A binder for this site on the PRELI/MSF1 domain-containing protein from Cordycipitaceae has to cover tryptophans and aliphatic side chains while also accommodating a glycine-rich loop, with its exposed backbone, and positive charges nearby. Burying the greasy parts is attractive, but burying a polar group without a partner has a price. Everything said here about binding comes from computed structures and outcomes, not from measurements.

The target sequence is: MKVFSNAVTFNYSWDEVSSANWQKYGPWNNKSEHVIAVDTLSRRVDPATGILRTERLIACRQSAPDWMKSLMGSKMDESFVYEASYVDPATRTVTMVSQNLTWSNLVSVQEEVVYRPLGDHQTQFTQTANITALCGGWQRIKNSIEDTLVNRFKENAVKGREGFERVLEMSRIVFAEEREKALREKLAL

The starting design, a 66-residue helical minibinder, is: MSLLTKEEYTLEESLEVLKEYMDENGFSDKEFEKVKKVFKKLAEGDEELSPEMIRDMMKIIRLMKQ

Folding the sequences together gives this model.
């Protein structure tokens, strides 16, 4: 098993980050090209806690060692990932947990992302991915699979930060324009 | 697995086992040549191969048909 960990401070409020998270797979994010499709399977608010739970199925470009791609051909082009997200207004926490669905007999990839407020104008992002190749006898195969995926997480973390920062920037601009429009309309009455 | 009765295999013996396994499971000679090239590279530097190493390769071969 190998573990990828990452932590980032965004200079945006938790409210901005939690709102923008809905659009992280949208057109403003020009750094998410590895994500092919996102389907929302369910969305539900727990009436007792107020927690918003969203389930998604995500199609991604598959990351695999070159030797594995040469054996598997075109079916190694894509993978499917299950994601459950939780927006908890009481604790002001966004939590996203993910698990690979395809190739799950070969590798287990479990990811957790958490957004928490860091004061009024900053949000802390933390990310942990646990990567376990399910080949038990040949350490070289195990290392090849796990190292490939860890390196892909490192590359995607840089792109993911840049892309989400762009979504946050665009969201802030649009939100400010709507506030200004509403104020002008109120004052005209 | 009935094909893996030894504690140690040479590279040649391992490839013979993998060939028999692939033939029994309906793989082509072209598919075996891909497996052979990959297995040789992965086994590079090993003097002896364990049955676990061959079983791991068999697991990967099964995925080629899914």
């Amino acid at each position: 098993m190998k573990v990828f960990s990452n932590a980032v401070t965004f200079n945006y409020s938790w409210d901005e980050v939690s709102s923008a998270n809905w659009q992280k797979y949208g057109p403003w994010n020009n750094k998410s090209e590895h994500v092919i499709a996102v389907d929302t399977l369910s969305r539900r608010v727990d009436p007792a806690t107020g927690i918003l739970r969203t389930e998604r199925l995500i199609a991604c470009r598959q990351s695999a060692p070159d030797w594995m791609k040469s054996l598997m051909g075109s079916k190694m082009d894509e993978s499917f990932v299950y994601e459950a997200s939780y927006v908890d207004p009481a604790t002001r926490t966004v939590t996203m947990v993910s698990q690979n669905l395809t190739w799950s007999n070969l590798v287990s990839v479990q990811e957790e992302v958490v957004y928490r407020p860091l004061g009024d104008h900053q949000t802390q992002f933390t990310q942990t991915a646990n990567i376990t190749a399910l080949c038990g006898g040949w350490q070289r195969i195990k290392n090849s699979i796990e190292d490939t995926l860890v390196n892909r997480f490192k590359e995607n973390a840089v792109k993911g930060r840049e892309g989400f920062e762009r979504v946050l920037e665009m969201s802030r601009i649009v939100f400010a324009e709507e506030r200004e429009k509403a104020l002008r309309e109120k004052l005209a009455l | 697995m009935s094909l893996l009765t030894k504690e140690e295999y040479t590279l040649e013996e391992s490839l013979e086992v993998l060939k028999e396994y692939m033939d029994e499971n309906g793989f082509s000679d072209k598919e075996f040549e891909k497996v052979k090239k990959v297995f040789k590279k992965l086994a590079e530097g090993d003097e002896e191969l364990s049955p676990e190493m061959i079983r791991d390769m068999m697991k990967i071969i099964r995925l080629m048909k899914q």

On the target, one helical stretch presents Trp67, Leu71, Met72 and Lys75, and another presents Arg140 and Ile141. Loops contribute Trp103, Asn105, Leu106 and the run from Leu134 to Trp138. The binder meets them with its second and third helices and adjoining loops. All mutations are in the binder, and each round is compared with the reference, the best design so far.

Round 1 combines L42R, E52K, M53E and L63F, and is predicted to destabilize the complex greatly. In the reference, the binder's Leu42, in helix 2, lies against the target's Trp67, Trp138 and Ile141. From helix 3, Glu52 meets Gly137, Met53 meets Trp138, and Leu63 meets Met72, Trp103 and Leu106. The variant cannot be placed reliably, so its contacts are unknown. Putting charges at the hydrophobic positions 42 and 53 is a plausible cause, though no mutation is isolated.

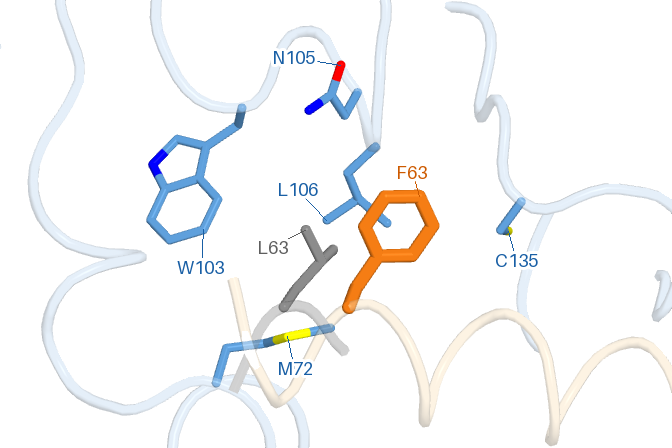
L63F is shown with target Met72, Trp103, Asn105, Leu106 and Cys135, with the old side chain gray, the new one orange and the target's residues blue. The close-ups each come from a single predicted structure, whose polar contacts are dashed; some don't hold up in repeat predictions, and the text doesn't count them.

Round 2 makes D56Q alone, and the prediction is a severe destabilization. The binder's Asp56, in helix 3, sits against the target's Cys135, Gly137 and Trp138 and hydrogen-bonds to the backbone of the last two. With glutamine, no dependable binding mode emerges. A short carboxylate is well suited to accepting bonds from backbone amides, and the longer, neutral side chain probably cannot reproduce that fit.

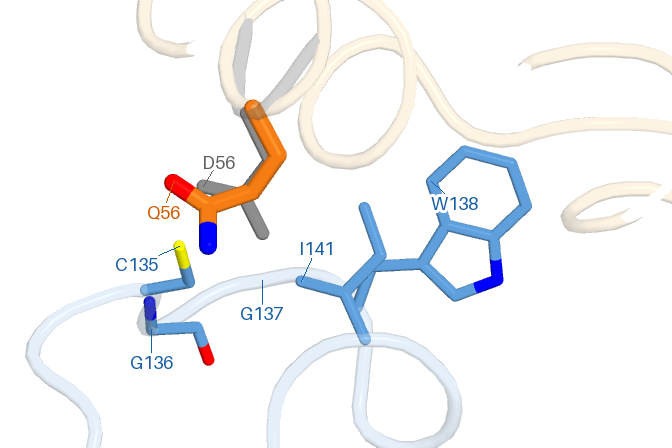
D56Q, laid onto the earlier design's pose, is shown beside target Cys135 to Trp138 and Ile141.

In round 3, M64L and Q66L are together predicted to destabilize the complex. At the end of helix 3, Leu64 keeps methionine's contacts with the target's Leu71 and Met72, but the backbone hydrogen bond to Lys75 disappears. The binder's terminal residue loses its own backbone bond to Lys75 and now only grazes it. Since these are main-chain interactions, the leucines presumably act indirectly, by shifting the end of the chain.

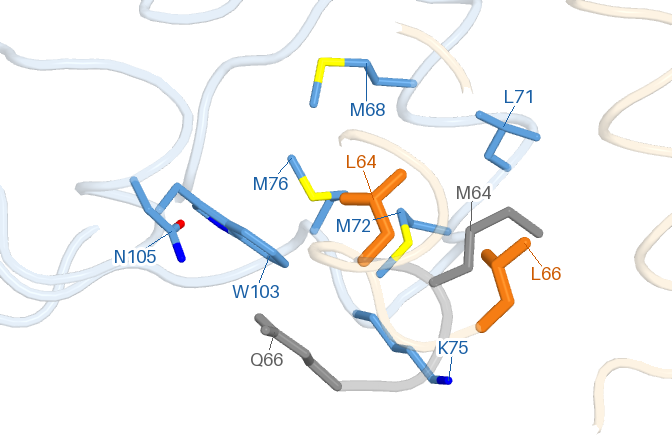
M64L and Q66L are shown near target residues including Leu71, Met72 and Lys75.

Round 4 pairs K34F with D56Y, and the modelled complex is strongly destabilized. Lys34, in the binder's helix 2, only brushes the target's Ser70 and Leu71, whereas Asp56 is bonded to the glycine-rich loop. The variant's position is uncertain. Exchanging the carboxylate for a bulky ring could suffice, given round 2, leaving the effect of Phe34 unknown.

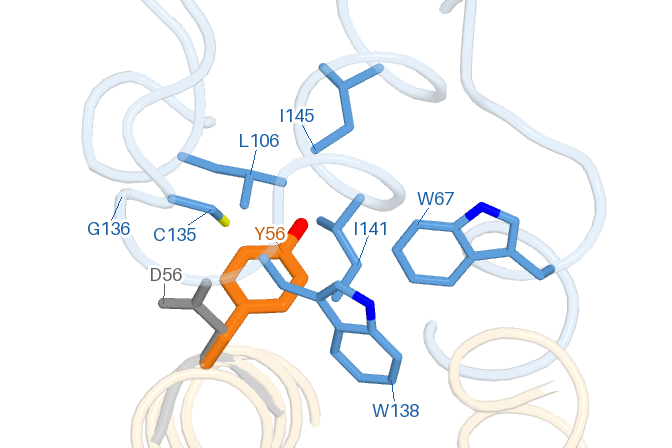
D56Y, overlaid on the earlier pose, is shown among target residues including Cys135, Gly136, Trp138 and Ile141.

E44Y and M53P, in round 5, bring a large predicted destabilization. The binder's loop residue Glu44 bonds to the target's Arg140 through its backbone, which tyrosine could in principle also do. Proline at 53 removes the methionine that meets Trp138, along with a backbone amide hydrogen in helix 3. That makes it the likelier culprit, but there is no trustworthy arrangement to inspect.

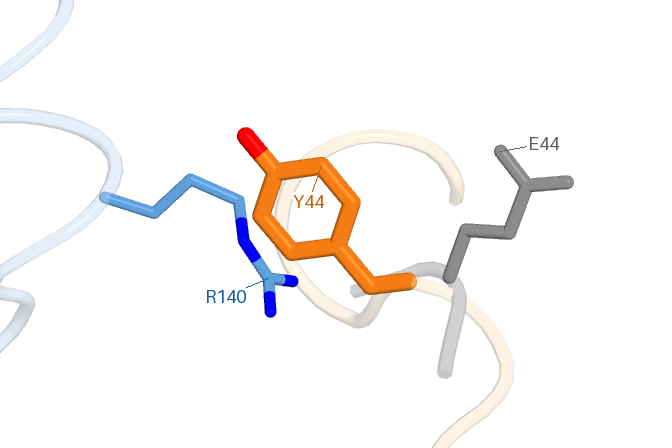
E44Y, overlaid on the earlier pose, is shown with target Arg140.

Round 6 tests L63Q by itself, which is predicted to destabilize the complex sharply. Leucine here faces the target's Met72, Trp103 and Leu106, and the glutamine variant finds no convincing placement. The side chains are similar in size, so the likely problem is the cost of stripping water from an amide in a hydrophobic patch.

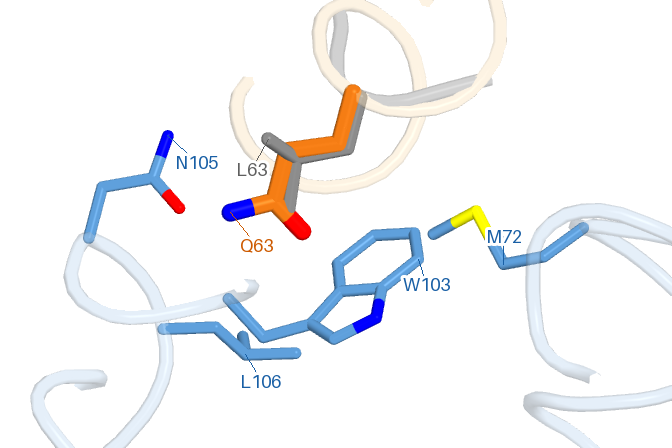
L63Q, overlaid on the earlier pose, is shown with target Met72, Trp103, Asn105 and Leu106.

Round 7 combines D46E with L63A and is predicted to stabilize the complex. Ala63 still touches the target's Met72 and Leu106 but no longer reaches Trp103. In the loop after helix 2, Asp46's salt bridge to the target's Arg140 gives way to glancing contacts with Arg140 and Trp138. Meanwhile, the binder's Leu49 gains contact with Trp138, and its Ile60 with Cys135. A smaller residue at 63 may let the binder settle more snugly, although the credit belongs to the pair. Both mutations enter the reference.

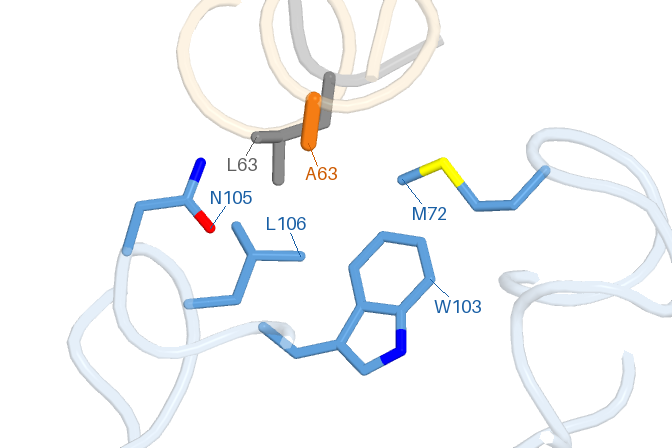
L63A is shown with target Met72, Trp103, Asn105 and Leu106.

With K41L, L42I, E46W and Q66L, round 8 is predicted to be heavily destabilizing. The binder's Lys41, in helix 2, and Glu46 are marginal neighbours of the target's Arg140. Leu42, by contrast, spans Trp67, Trp138 and Ile141 and bonds to Arg140 through its backbone. Isoleucine branches closer to the main chain and might spoil that fit, while Q66L again alters the end that holds Lys75. No reliable model separates these possibilities.

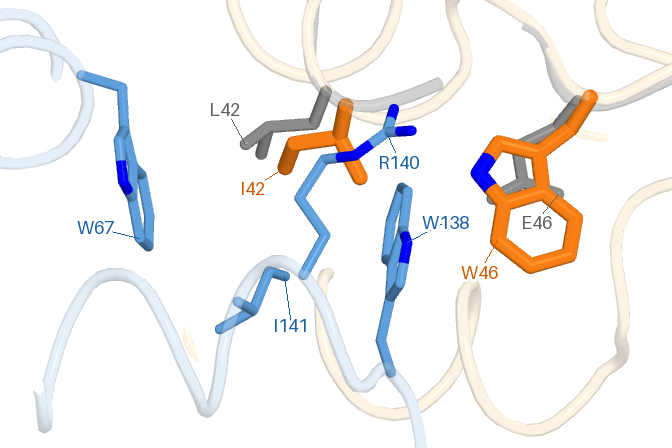
L42I and E46W, overlaid on the earlier pose, are shown with target Trp67, Trp138, Arg140 and Ile141.

Round 9 changes the same region with K41S, L42F, E44R and E46W, and the computed result is a major destabilization. The variant has no well-defined docking. Phenylalanine may be too large for leucine's place between the target's tryptophans, and Arg44 puts a positive charge near the target's Arg140. Trp46, shared with round 8, could also be responsible.

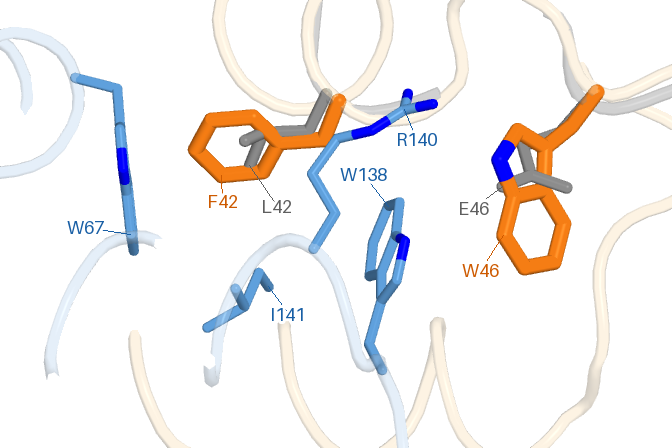
L42F and E46W, overlaid on the earlier pose, are shown with target Trp67, Trp138, Arg140 and Ile141.

Round 10 makes the single mutation E52A, which is predicted to stabilize the complex. Both glutamate and alanine lie against the target's Gly137, so the contacts alone do not explain the gain. Alanine favors helix formation, and it removes a negative charge about a turn from the binder's Asp56; either could help. Ala52 is carried into the reference.

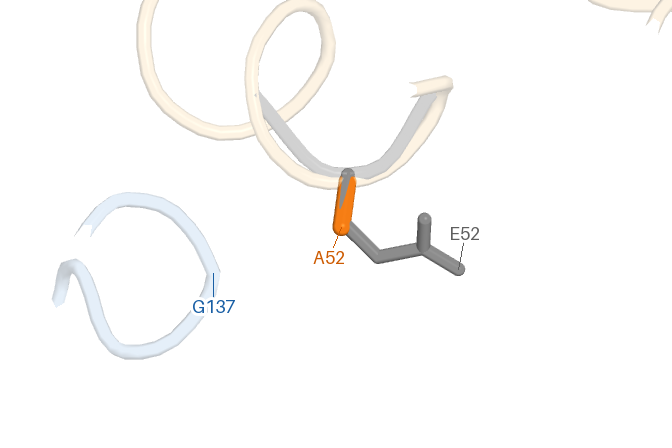
E52A is shown with target Gly137.

Round 11 brings together A43K, D56V, A63G and M64F, for a steep predicted loss of stability. Ala43, in helix 2, sits against the target's Trp138, where lysine may not fit. Valine cannot supply Asp56's side-chain hydrogen bonds, glycine removes the methyl facing the target's Leu106, and phenylalanine stiffens the side chain meeting Leu71 and Met72. With the variant's placement unresolved, any of these could contribute.

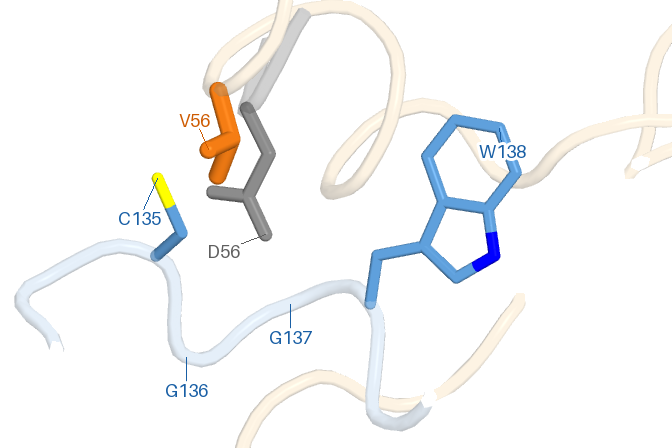
D56V, overlaid on the earlier pose, is shown beside target Cys135 to Trp138.

The mutations in round 12 are M53S and D56R, and they are predicted to destabilize the complex profoundly. Both binder positions normally touch the target's Trp138, and the variant cannot be docked with any certainty. Serine offers the ring little hydrophobic surface, while arginine presents hydrogen-bond donors to a backbone that appears to need an acceptor.

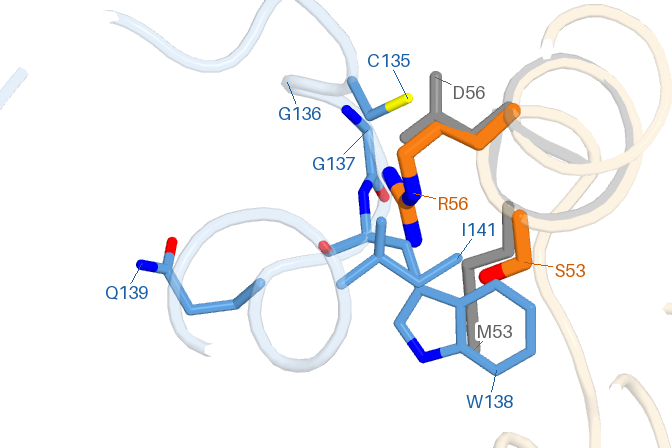
D56R and M53S, overlaid on the earlier pose, are shown beside target Cys135 to Gln139 and Ile141.

Round 13 introduces F39Y, L42I, M53F and M64R, and predicted stability falls drastically. The binder's Phe39, in helix 2, joins Leu42 and Met53 around the target's Trp138, so even conservative substitutions may add up to a poorly shaped cradle. Arg64 also brings charge toward the target's Leu71, Met72 and Lys75. No credible arrangement is available to show which matters most.

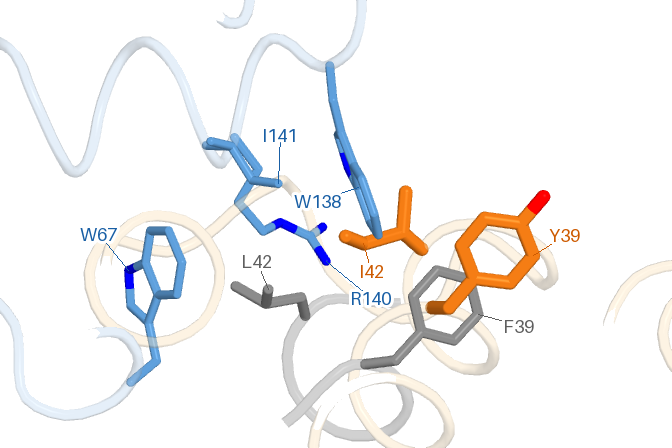
L42I and F39Y, overlaid on the earlier pose, are shown with target Trp67, Trp138, Arg140 and Ile141.

In round 14, A63P on its own is predicted to destabilize the complex by a wide margin. Alanine touches the target's Leu106 in the current reference, whereas proline meets Met72 and Trp103 instead. Elsewhere, the binder's Leu49 loses Trp138 and its Lys59 loses Leu106. Proline probably distorts helix 3, so being small and nonpolar seems insufficient here without a regular helical backbone.

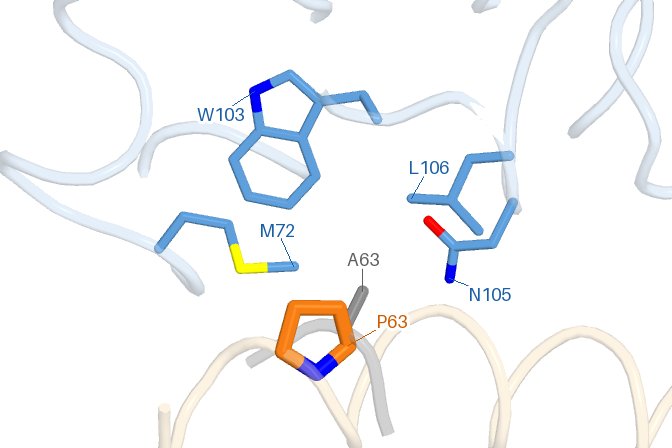
A63P is shown with target Met72, Trp103, Asn105 and Leu106.

Round 15 combines L11V, E20K, K40E and E46V, and the prediction is a more stable complex. Positions 11 and 20, in helix 1, and 40, in helix 2, have no persistent target contact before or after. Glu46, which does form a salt bridge with the target's Arg140 in the current reference, becomes a valine that merely skims it. The contacts do not account for the improvement, which may arise within the binder's own fold, but the bridge appears dispensable. All four mutations pass into the reference.

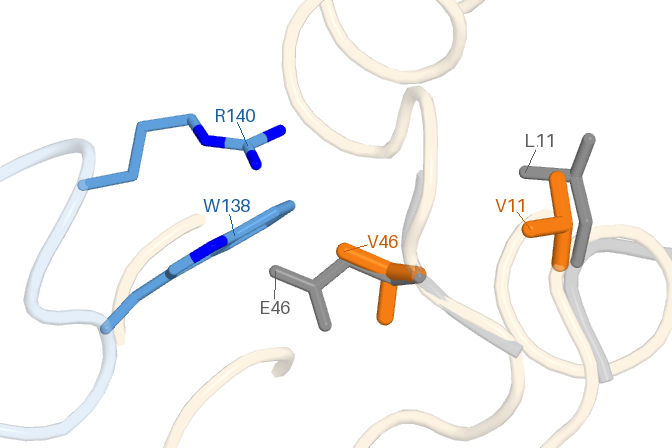
E46V and L11V are shown, with target Trp138 and Arg140.

V35T and E44D, in round 16, leave predicted stability essentially unchanged. Threonine in helix 2 makes the same faint contact with the target's Leu71 as valine, and Asp44 preserves the backbone bond to Arg140. That tolerance fits a peripheral position and a main-chain interaction. The reference stays as it is.

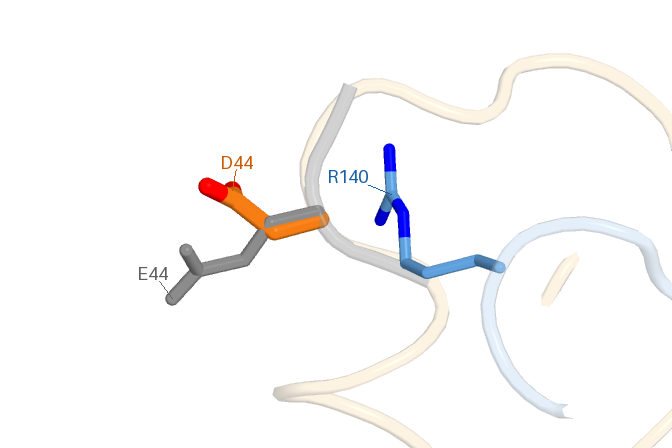
E44D is shown with target Arg140.

Round 17 pairs D56M with A63I, which is predicted to destabilize the complex severely. Methionine cannot replace the carboxylate's bonds to the target's Gly137 and Trp138. Isoleucine adds branched bulk where Ala63 now touches Met72 and Leu106 and bonds through its backbone to Lys75. The variant's placement is unreliable, and losing Asp56 may be explanation enough.

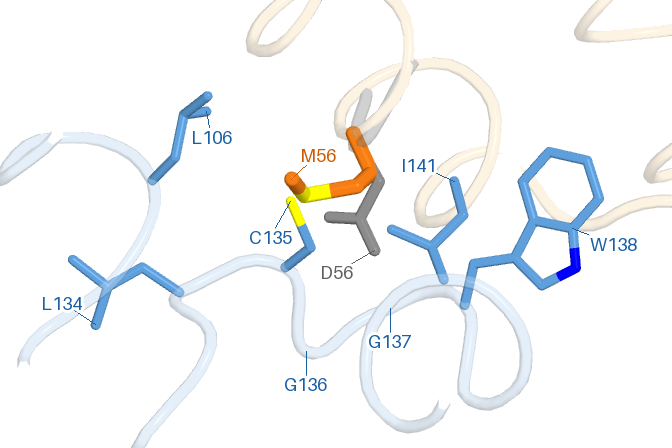
D56M, overlaid on the earlier pose, is shown with target Leu106, Leu134 to Trp138, and Ile141.

The best design is the one from round 15, carrying L11V, E20K, K40E, D46V, E52A and L63A relative to the start. Its interface is modelled with confidence, and it is predicted to form a far more stable complex than the starting design.

Its sequence is: MSLLTKEEYTVEESLEVLKKYMDENGFSDKEFEKVKKVFEKLAEGVEELSPAMIRDMMKIIRAMKQ

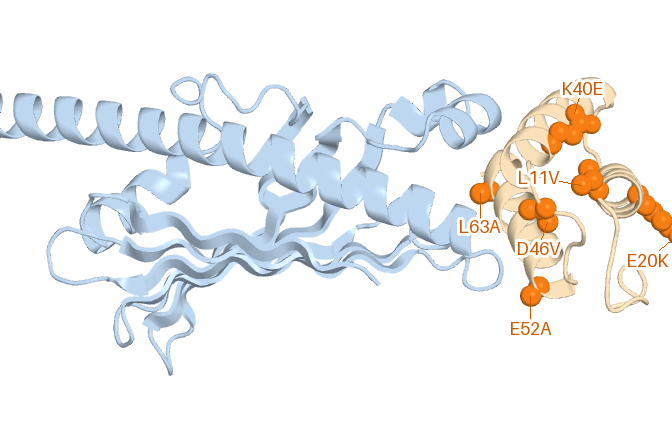
The whole final complex is shown with the target pale blue, the binder pale orange and the side chains that differ from the start as orange spheres.

For this target, the predictions favor a hydrophobic face with a precisely placed polar anchor. That anchor is the binder's Asp56, bonded to the backbone of the target's Gly137 and Trp138; every variant replacing it fares much worse, even with glutamine as the only change. The binder's Phe39, Leu42, Ala43, Leu49 and Met53 surround Trp138, while its Val38, Ile60 and Met64 extend the nonpolar cover over Trp67, Leu71, Met72 and Ile141. Keeping these shapes is the safer choice, although those that were mutated were only changed in combination.

Alanine is favored at binder position 52, against the target's Gly137. Position 63 appears to suit a nonpolar, helix-friendly residue, with alanine in the best design. The target's Arg140 and Lys75 are held through the binder's backbone, at 42 and 44 and at 63, 64 and 66 respectively, and a salt bridge from position 46 seems optional. The predictions argue against replacing Asp56, putting glutamine or proline at 63, adding charge or bulk around Trp138, and disturbing the chain end beside Lys75.